Reading the interface of a minibinder against 24-sterol C-methyltransferase

The starting design is an 89-residue minibinder, modelled with its second and third helices and a neighboring loop resting against a patch of strands on the target, 24-sterol C-methyltransferase. All structures and binding effects described here are computed predictions, not measurements.

The target sequence is: MSVGDAFDEWAEAGKDRGMEQRHWHTAKHALGRMPVEDGDVVLDLGCGSGYAARALRAAGGAGRAYGLDRSPQMAANAREYTDDAAVGFLVGDFQHLPFETDSVDHAFSMEAIYYAPDPVEALRELCRVLRSGGTFYCAVDYVADNPHTAEWDDYVDVEMTRWSRAAYREAFREAGFHVAEQEAIPDEEVEIPPAEAFPTEDFETREAMVEHYREHGTLLTVGVVP

The starting binder sequence is: PSEIQKKFEKTIEDFEPKDYLAAAILFLWPRASPETRKKLRKLLKKGVKKDPDVEEVLEDMEEIARESPDPEERKMILNIVEVLREKLS

Predicted structure:
């Protein structure tokens, strides 16, 4: 059984409480590629409900999983949803990670890094805490190459960094990573209504919704610490 | 060139040569058997060094391929090594 198969079975068999359904369609494919082995320490940066940390422990085989979120309420919710002493949740700043140098084997992030005031500094902190040969799997929907994200920052009262895929590669290299993968992961599971249902609140045409989910999807950038 | 070679070449087309060894190893990871994954993980540490011994890493990849009982896995790994030898020569 492949690692990806285990994550799909986990998602199919047990709907996790607090799972963020919108993100799971692509996050599961990134998680399934992570080279996690028994005894590994993993970090979910910007963990929200904690679904990825729980998945990395339960299906990925991590020995210990940590979620970190800037929101105390998110961390409290994640603890409430979690019934595994090997999965812990911390409140913290992405630019000052509460981990020692070389103490983490692998890290994951979904839709979180671009909220950091200086995302390159967040990447440098990740590079510091990850061991040599450790990996960071960075999944984002908010990318400059996807025109359907152009106005997302108009709907929130927080600063968000909108990088192209090339800028993500350059930021990873500036922070100290080798870039080992960069791929758009399509969302094949979002249900797209017939053309007669458009415009919707979010999309003028069916073609725009297809382009957003099936073609752009989620950008995965993978870094490896030298 | 095989379809796997073409896909790997596309994967690395925007990468720097110093990234190629790590990229190849992690490209193979989700496509490899569990036994081969263990060997690839150990090899990754060599491949990410600031100044890796490229020939040593490539020779180790070839040995990993020879140790696989699966002819398709052996072919996949050796095809990736062929791309690396061309790109890093």
């Amino acid at each position: 059984m492949s690692v990806g198969d285990a994550f799909d079975e986990w998602a199919e068999a047990g709907k996790d409480r607090g799972m963020e359904q919108r993100h799971w369609h692509t996050a599961k494919h990134a998680l399934g590629r992570m080279p996690v082995e028994d005894g590994d320490v993993v970090l979910d940066l910007g963990c929200g409900s904690g679904y990825a940390a729980r998945a990395l422990r339960a299906a990925g085989g991590a020995g210990r999983a940590y979620g970190l979120d800037r929101s105390p309420q998110m961390a409290a919710n994640a603890r409430e949803y979690t019934d595994d002493a090997a999965v812990g949740f911390l409140v913290g700043d992405f630019q000052h990670l509460p981990f020692e140098t070389d103490s983490v084997d692998h890290a994951f992030s979904m839709e979180a890094i671009y909220y950091a005031p200086d995302p390159v500094e967040a990447l440098r902190e990740l590079c510091r805490v990850l061991r040599s040969g450790g990996t960071f799997y960075c999944a984002v929907d908010y990318v400059a190459d996807n025109p359907h994200t152009a106005e997302w920052d108009d709907y929130v009262d927080v600063e968000m960094t909108r990088w192209s895929r090339a800028a993500y590669r350059e930021a990873f290299r500036e922070a100290g990573f080798h870039v080992a993968e960069q791929e758009a992961i399509p969302d094949e599971e979002v249900e797209i209504p017939p053309a007669e249902a458009f415009p919707t609140e979010d999309f003028e045409t069916r073609e725009a919704m297809v382009e957003h989910y099936r073609e752009h999807g989620t950008l995965l950038t993978v870094g490896v610490v030298p | 060139p095989s379809e796997i070679q073409k896909k790997f070449e596309k994967t690395i087309e925007d990468f720097e040569p110093k990234d190629y060894l790590a990229a190849a190893i992690l490209f193979l990871w989700p496509r490899a058997s569990p036994e081969t994954r263990k060997k690839l993980r150990k090899l990754l540490k060599k491949g990410v060094k600031k100044d890796p011994d490229v020939e040593e890493v490539l020779e180790d990849m070839e040995e990993i391929a020879r140790e696989s009982p699966d002819p398709e896995e052996r072919k996949m790994i050796l095809n990736i090594v062929e791309v690396l030898r061309e790109k890093l020569s």

Binder Ala22, Ala23, Leu26, Leu44 and Val48 cover a nonpolar surface around target Ala180 and Val224. On one side, binder Phe15 lies against target Arg169 and the strand from Val179 to Gln182, while binder Asp19 pairs with target Arg173. On the other, binder Trp29 and Arg41 meet the target loop carrying Pro35 and Glu37. Each candidate is made from, and compared with, the best design so far, called the working design.

The first candidate carries P30N, in helix 2, where the proline makes no consistent contact with the target. The substitution is predicted to be advantageous and is kept. Binder Asn30 only grazes target Arg33 and Glu181, while binder Trp29 trades contact with target Glu37 for Met34. Since proline cannot donate a backbone hydrogen bond, the gain may come from a better-formed helix.

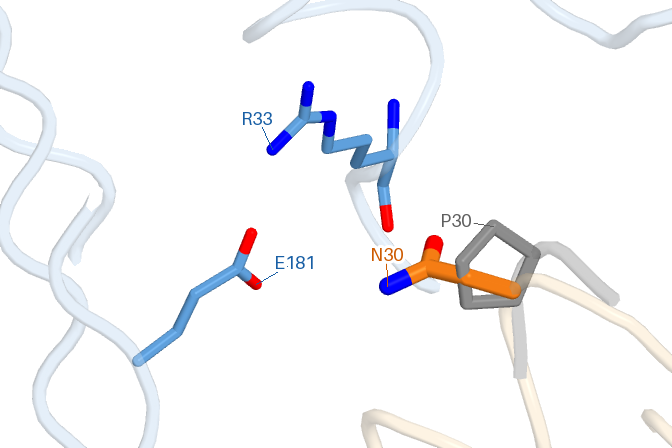
P30N is shown near target Arg33 and Glu181, with the old side chain in gray, the new one in orange and target residues in blue. In every panel, a dashed line is a polar contact in that particular model; the text follows the consensus of the predictions, so the two can differ.

Next come R37M and L44F, both in helix 3. Binder Arg37 brushes target Val3 and Glu37, and binder Leu44 rests on target Val224. The pair is computed to be strongly unfavorable and is dropped. No reliable bound arrangement emerges. Phenylalanine may be too bulky for the space over Val224, but its effect cannot be separated from that of the methionine.

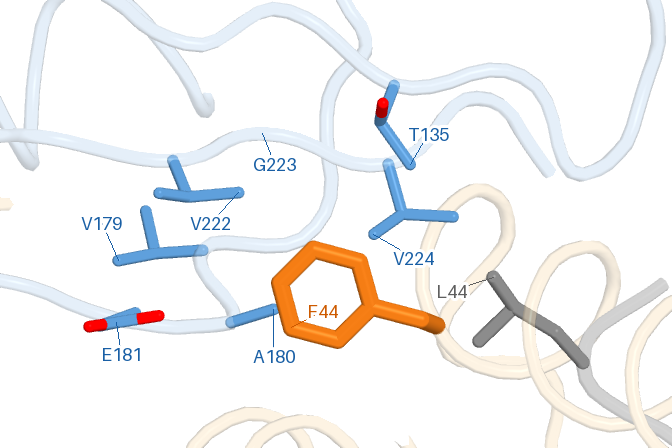
L44F is overlaid on the working design's pose, near target Ala180, Val222 and Val224.

W29Y changes the helix 2 tryptophan that lies against target Met34 and Pro35. Predicted affinity increases, and Tyr29 joins the working design. The tyrosine stays on Pro35, and binder Asn30 now hydrogen-bonds to target Glu181. Binder Arg41 also settles against Pro35, giving up salt bridges to target Asp40 and Asp105 but escaping the like charge of target Arg131. The smaller ring plausibly lets its neighbors seat better.

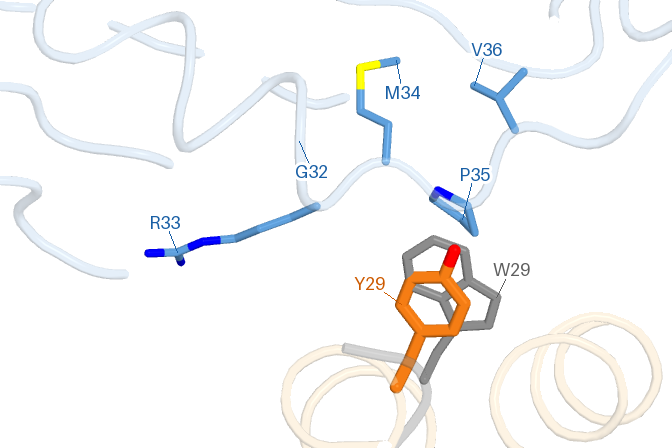
W29Y is shown beside the target stretch from Gly32 to Val36, including Pro35.

At the same position, Y29E replaces the ring on target Pro35 with an acidic side chain. This is expected to hurt badly, so tyrosine stays. The binder adopts a different pose, in which its Glu29 forms a salt bridge with target Arg79. Aromatic rings stack well on proline, and losing that contact probably helps unseat the original arrangement.

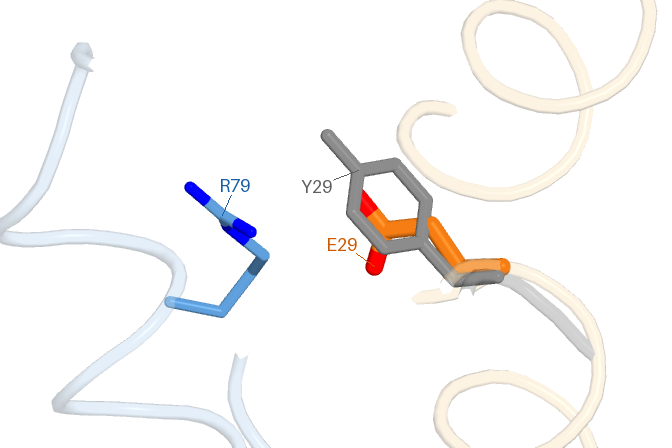
Y29E is shown with target Arg79, with the earlier binder overlaid on the candidate's pose.

Another candidate combines D14H and R41E. Binder Asp14, in the loop, touches target Arg169 and hydrogen-bonds through its backbone to target Arg173. Binder Arg41, in helix 3, lies against target Pro35 and forms a salt bridge with target Glu37. The result is a far poorer predicted binder and is set aside. It cannot be placed on the target with confidence. Repulsion between the new glutamate and Glu37 is a likely cause, although D14H may contribute.

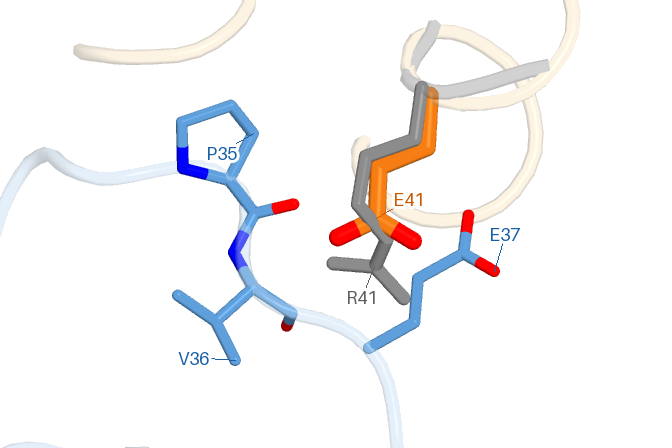
R41E is overlaid on the working design's pose, beside target Pro35, Val36 and Glu37.

D19I alters the helix 2 aspartate that forms a salt bridge with target Arg173 and both touches target Val179 and hydrogen-bonds to its backbone. Predicted affinity decreases sharply, and the aspartate is retained. The model finds no dependable pose. Isoleucine can make neither polar interaction, and would probably cover a backbone group while leaving it without a partner.

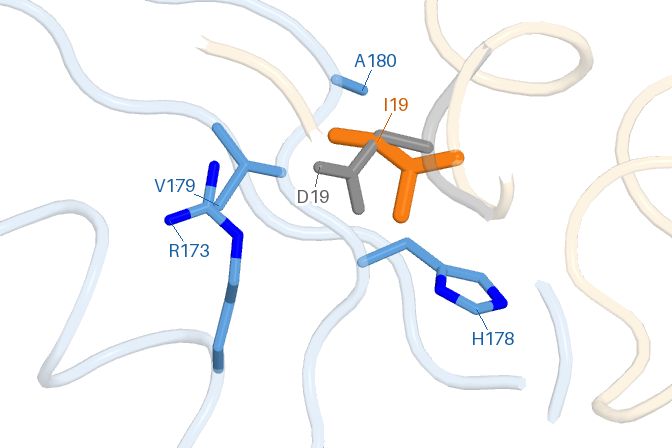
D19I is overlaid on the working design's pose, near target Arg173, His178 and Val179.

D19L puts leucine in place of that same aspartate, facing target Arg173 and Val179. It is predicted to be severely damaging and is discarded. Again the binder's placement is uncertain. Leucine suits helices better than isoleucine does, so the shared outcome points to the missing carboxylate more than to side-chain shape.

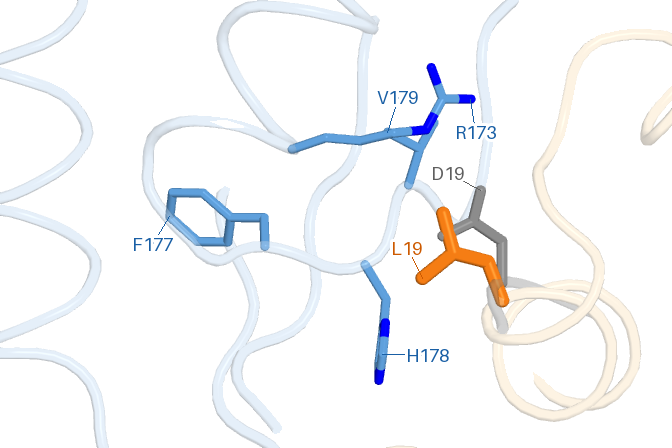
D19L is overlaid on the working design's pose, near target Arg173, Phe177, His178 and Val179.

D19E and K50E are tried together. The first lengthens the acid that engages target Arg173 and Val179, and the second reverses the charge of a loop residue that skims target Pro226. This candidate is a better predicted binder, and both substitutions are carried forward. Binder Glu19 keeps the salt bridge and the bond to the Val179 backbone, and adds contact with target His178. Binder Asp14 gains a salt bridge to target Arg169, and binder Lys45 reaches target Ser132. In exchange, binder Ala22, Leu26 and Val48 lose some packing, and binder Glu16 nears the like-charged target Glu170. The longer acid may fit this site better, but neither substitution is tested alone.

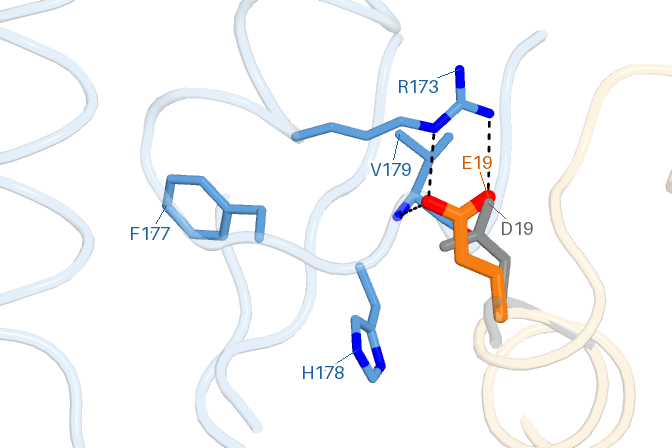
D19E is shown with target Arg173, Phe177, His178 and Val179.

L26H changes a helix 2 leucine in light contact with target Pro35, Tyr137, Ala180, Glu181, Val222 and Val224. The substitution is computed to be highly unfavorable and is not kept. Yet binder His26 hydrogen-bonds to Tyr137 and Glu181 and lies against Ala180, so the contacts alone do not explain the loss. Burying a polar ring on this largely nonpolar surface may cost more than those bonds repay.

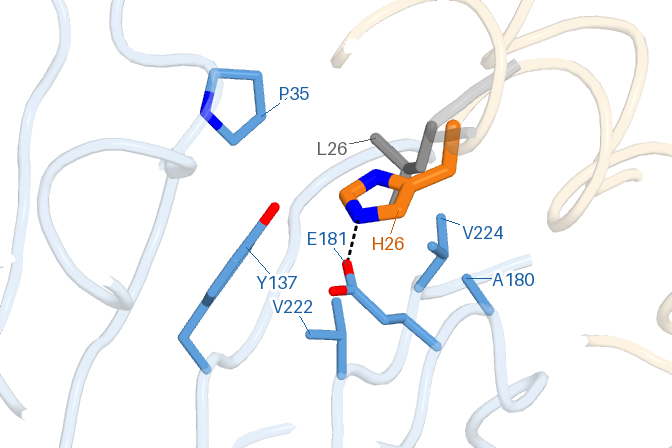
L26H is shown among target Pro35, Tyr137, Ala180, Glu181, Val222 and Val224.

L26R places arginine at the same lightly touching position. Predicted affinity decreases, though less steeply than with histidine, and leucine remains. Binder Arg26 forms a salt bridge with target Glu181, hydrogen-bonds to target Tyr137 and the Arg33 backbone, and touches target Ala180, while binder Lys45 leaves target Ser132. Burial of a polar group is again the likely cost, perhaps softened because a long, flexible chain can carry its charge toward the rim.

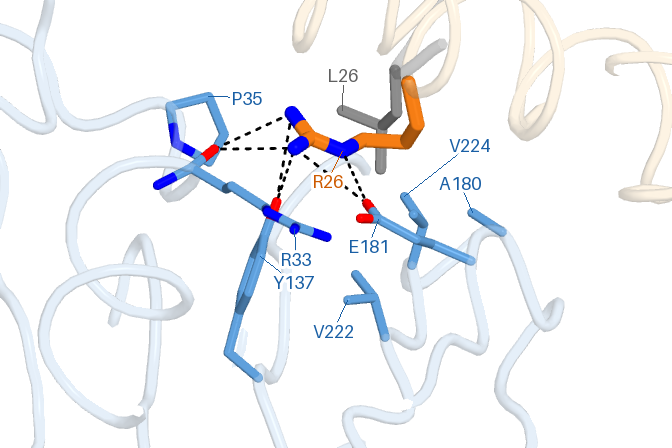
L26R is shown with target Arg33, Tyr137, Ala180 and Glu181.

The next candidate pairs F15N with A23V. Binder Phe15, in the loop, spans target Arg169, Val179, Ala180 and Glu181, and binder Ala23, in helix 2, sits on Ala180. The combination is expected to hurt greatly and is dropped. Binder Asn15 hydrogen-bonds to the Val179 backbone but loses the ring's broad packing. Binder Val23 still touches Ala180, and the backbone of binder Lys18 loses its bond to target His178. Removing the ring is a plausible cause, though crowding by valine could also matter.

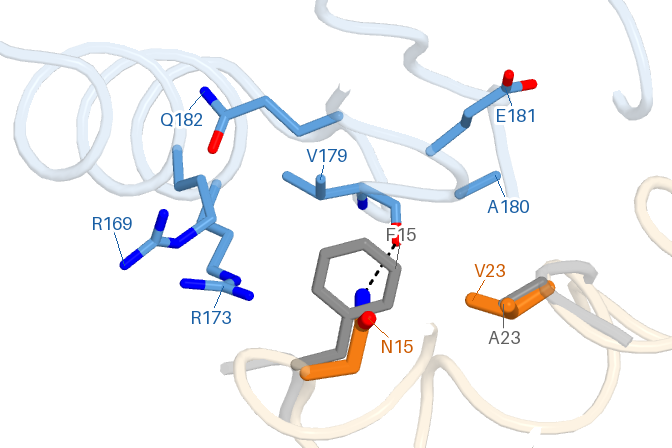
F15N and A23V are shown with target Arg169, Arg173 and the strand from Val179 to Gln182.

V48L enlarges a helix 3 residue that rests on target Val224 and Pro226 and hydrogen-bonds through its backbone to target His178. The change is predicted to be tolerated without clear gain, so the working design stands. Binder Leu48 has no persistent target contact, but binder Ala22 regains Val224 and binder Lys45 moves from target Ser132 to Arg131. These adjustments may offset what is lost.

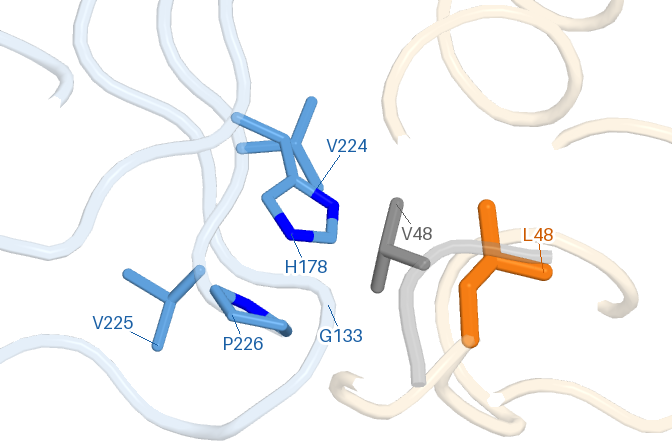
V48L is shown near target His178, Val224 and Pro226.

F15Y and R37Q follow. One adds a hydroxyl to the ring spanning target Arg169 and Val179 through Glu181, and the other changes a helix 3 arginine that has no lasting target contact. Predicted affinity is essentially unchanged, and neither is adopted. Binder Tyr15 preserves the ring's contacts and hydrogen-bonds to the backbone of target Gln182, while binder Gln37 remains unengaged. Binder Ala22 and Leu26 gain packing as binder Lys45 and Val48 lose some. The ring itself appears to be what counts at position 15.

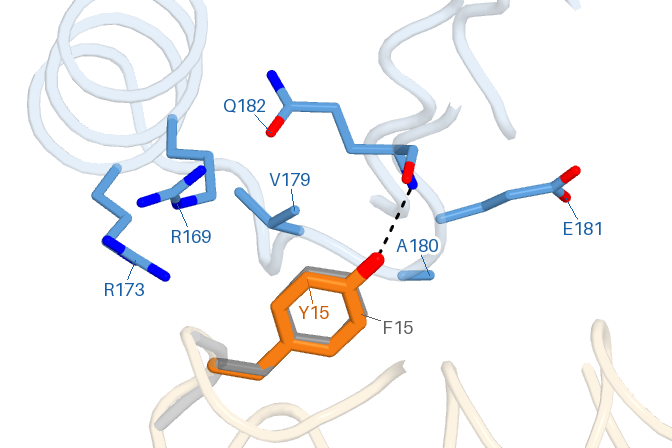
F15Y is shown with target Arg169 and the strand from Val179 to Gln182.

A22S adds a hydroxyl to a helix 2 alanine that just reaches target Ala180 and Val224. The effect is computed to be about neutral, and alanine stays. Binder Ser22 rests against Val224, and binder Lys45 exchanges contact with target Ser132 for a salt bridge to target Glu37. Serine is probably small enough to fit with little disturbance.

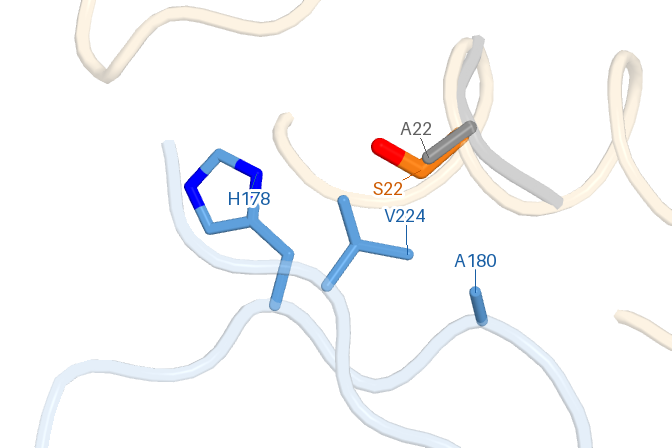
A22S is shown with target His178, Ala180 and Val224.

V48W puts a large ring in place of the valine that contacts target His178, Val224 and Pro226. This candidate is neither a better nor a poorer predicted binder, so valine is retained. Binder Trp48 still lies on Val224 and Pro226 but lacks the backbone bond to His178, and binder Ala22 and Lys45 shift as they do with leucine. The position seems to lie at an edge, with room for different nonpolar shapes.

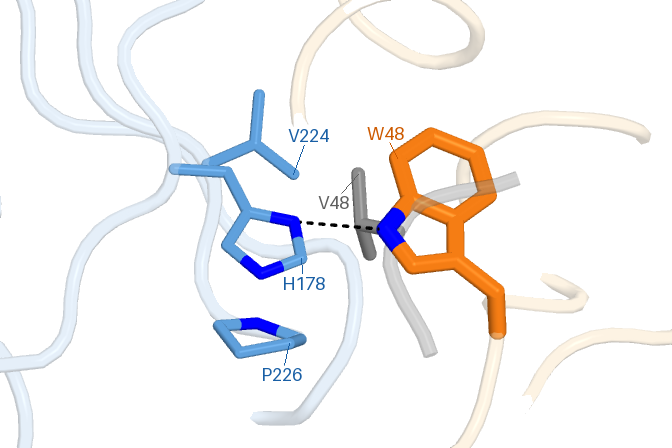
V48W is shown near target His178, Val224 and Pro226, with the earlier binder overlaid on the candidate's pose.

K49R and E50S alter the loop after helix 3, where both binder residues graze target Pro226 and Lys49 also brushes target His178. Predicted affinity holds about level, and the working design is unchanged. Binder Arg49 and Ser50 make only glancing contact with Pro226. An acid at position 50 thus seems dispensable, which hints that D19E supplies the earlier gain, although removing Lys50 could also have helped.

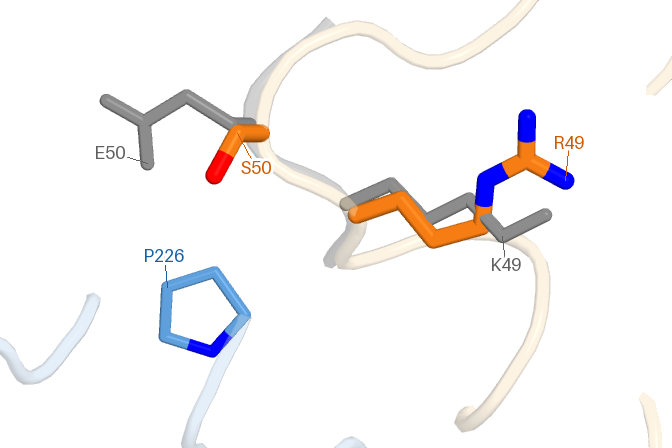
K49R and E50S are shown beside target Pro226.

The best design overall carries D19E, W29Y, P30N and K50E. It is a far better predicted binder than the starting design, and its interface is modelled with confidence.

Its sequence is: PSEIQKKFEKTIEDFEPKEYLAAAILFLYNRASPETRKKLRKLLKKGVKEDPDVEEVLEDMEEIARESPDPEERKMILNIVEVLREKLS

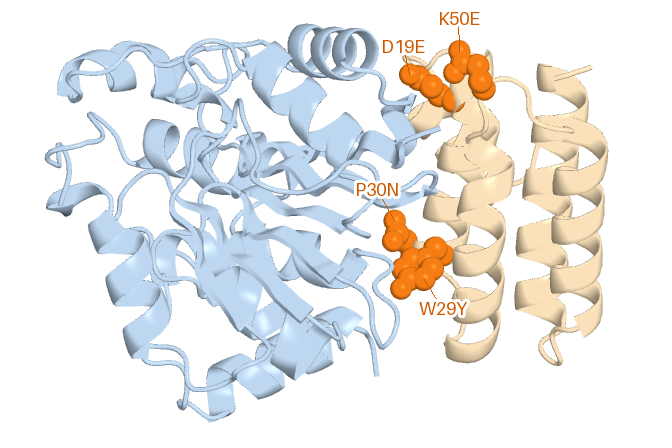
The whole final complex is shown with the target in pale blue, the binder in pale orange and the side chains of D19E, W29Y, P30N and K50E as orange spheres.

Against this target, the predictions favor a nonpolar center flanked by aromatic rings and well-placed charges. The clearest preference is for an acid at binder position 19, engaging target Arg173 and the Val179 backbone. Binder position 29 favors a ring on target Pro35, tyrosine over tryptophan, and position 30 does better with asparagine, which can reach target Glu181, than with proline. Leucine is preferred at binder position 26. Paired substitutions suggest, less firmly, keeping an aromatic ring at binder position 15, alanine at 23 over target Ala180, arginine at 41 beside target Glu37, and leucine at 44 over target Val224.

Binder positions 22, 48, 49 and 50 accept the alternatives tried. The changes to avoid, according to the predictions, are a nonpolar residue at 19, an acid at 29, and a polar or charged residue at 26, even when it draws new hydrogen bonds in the model.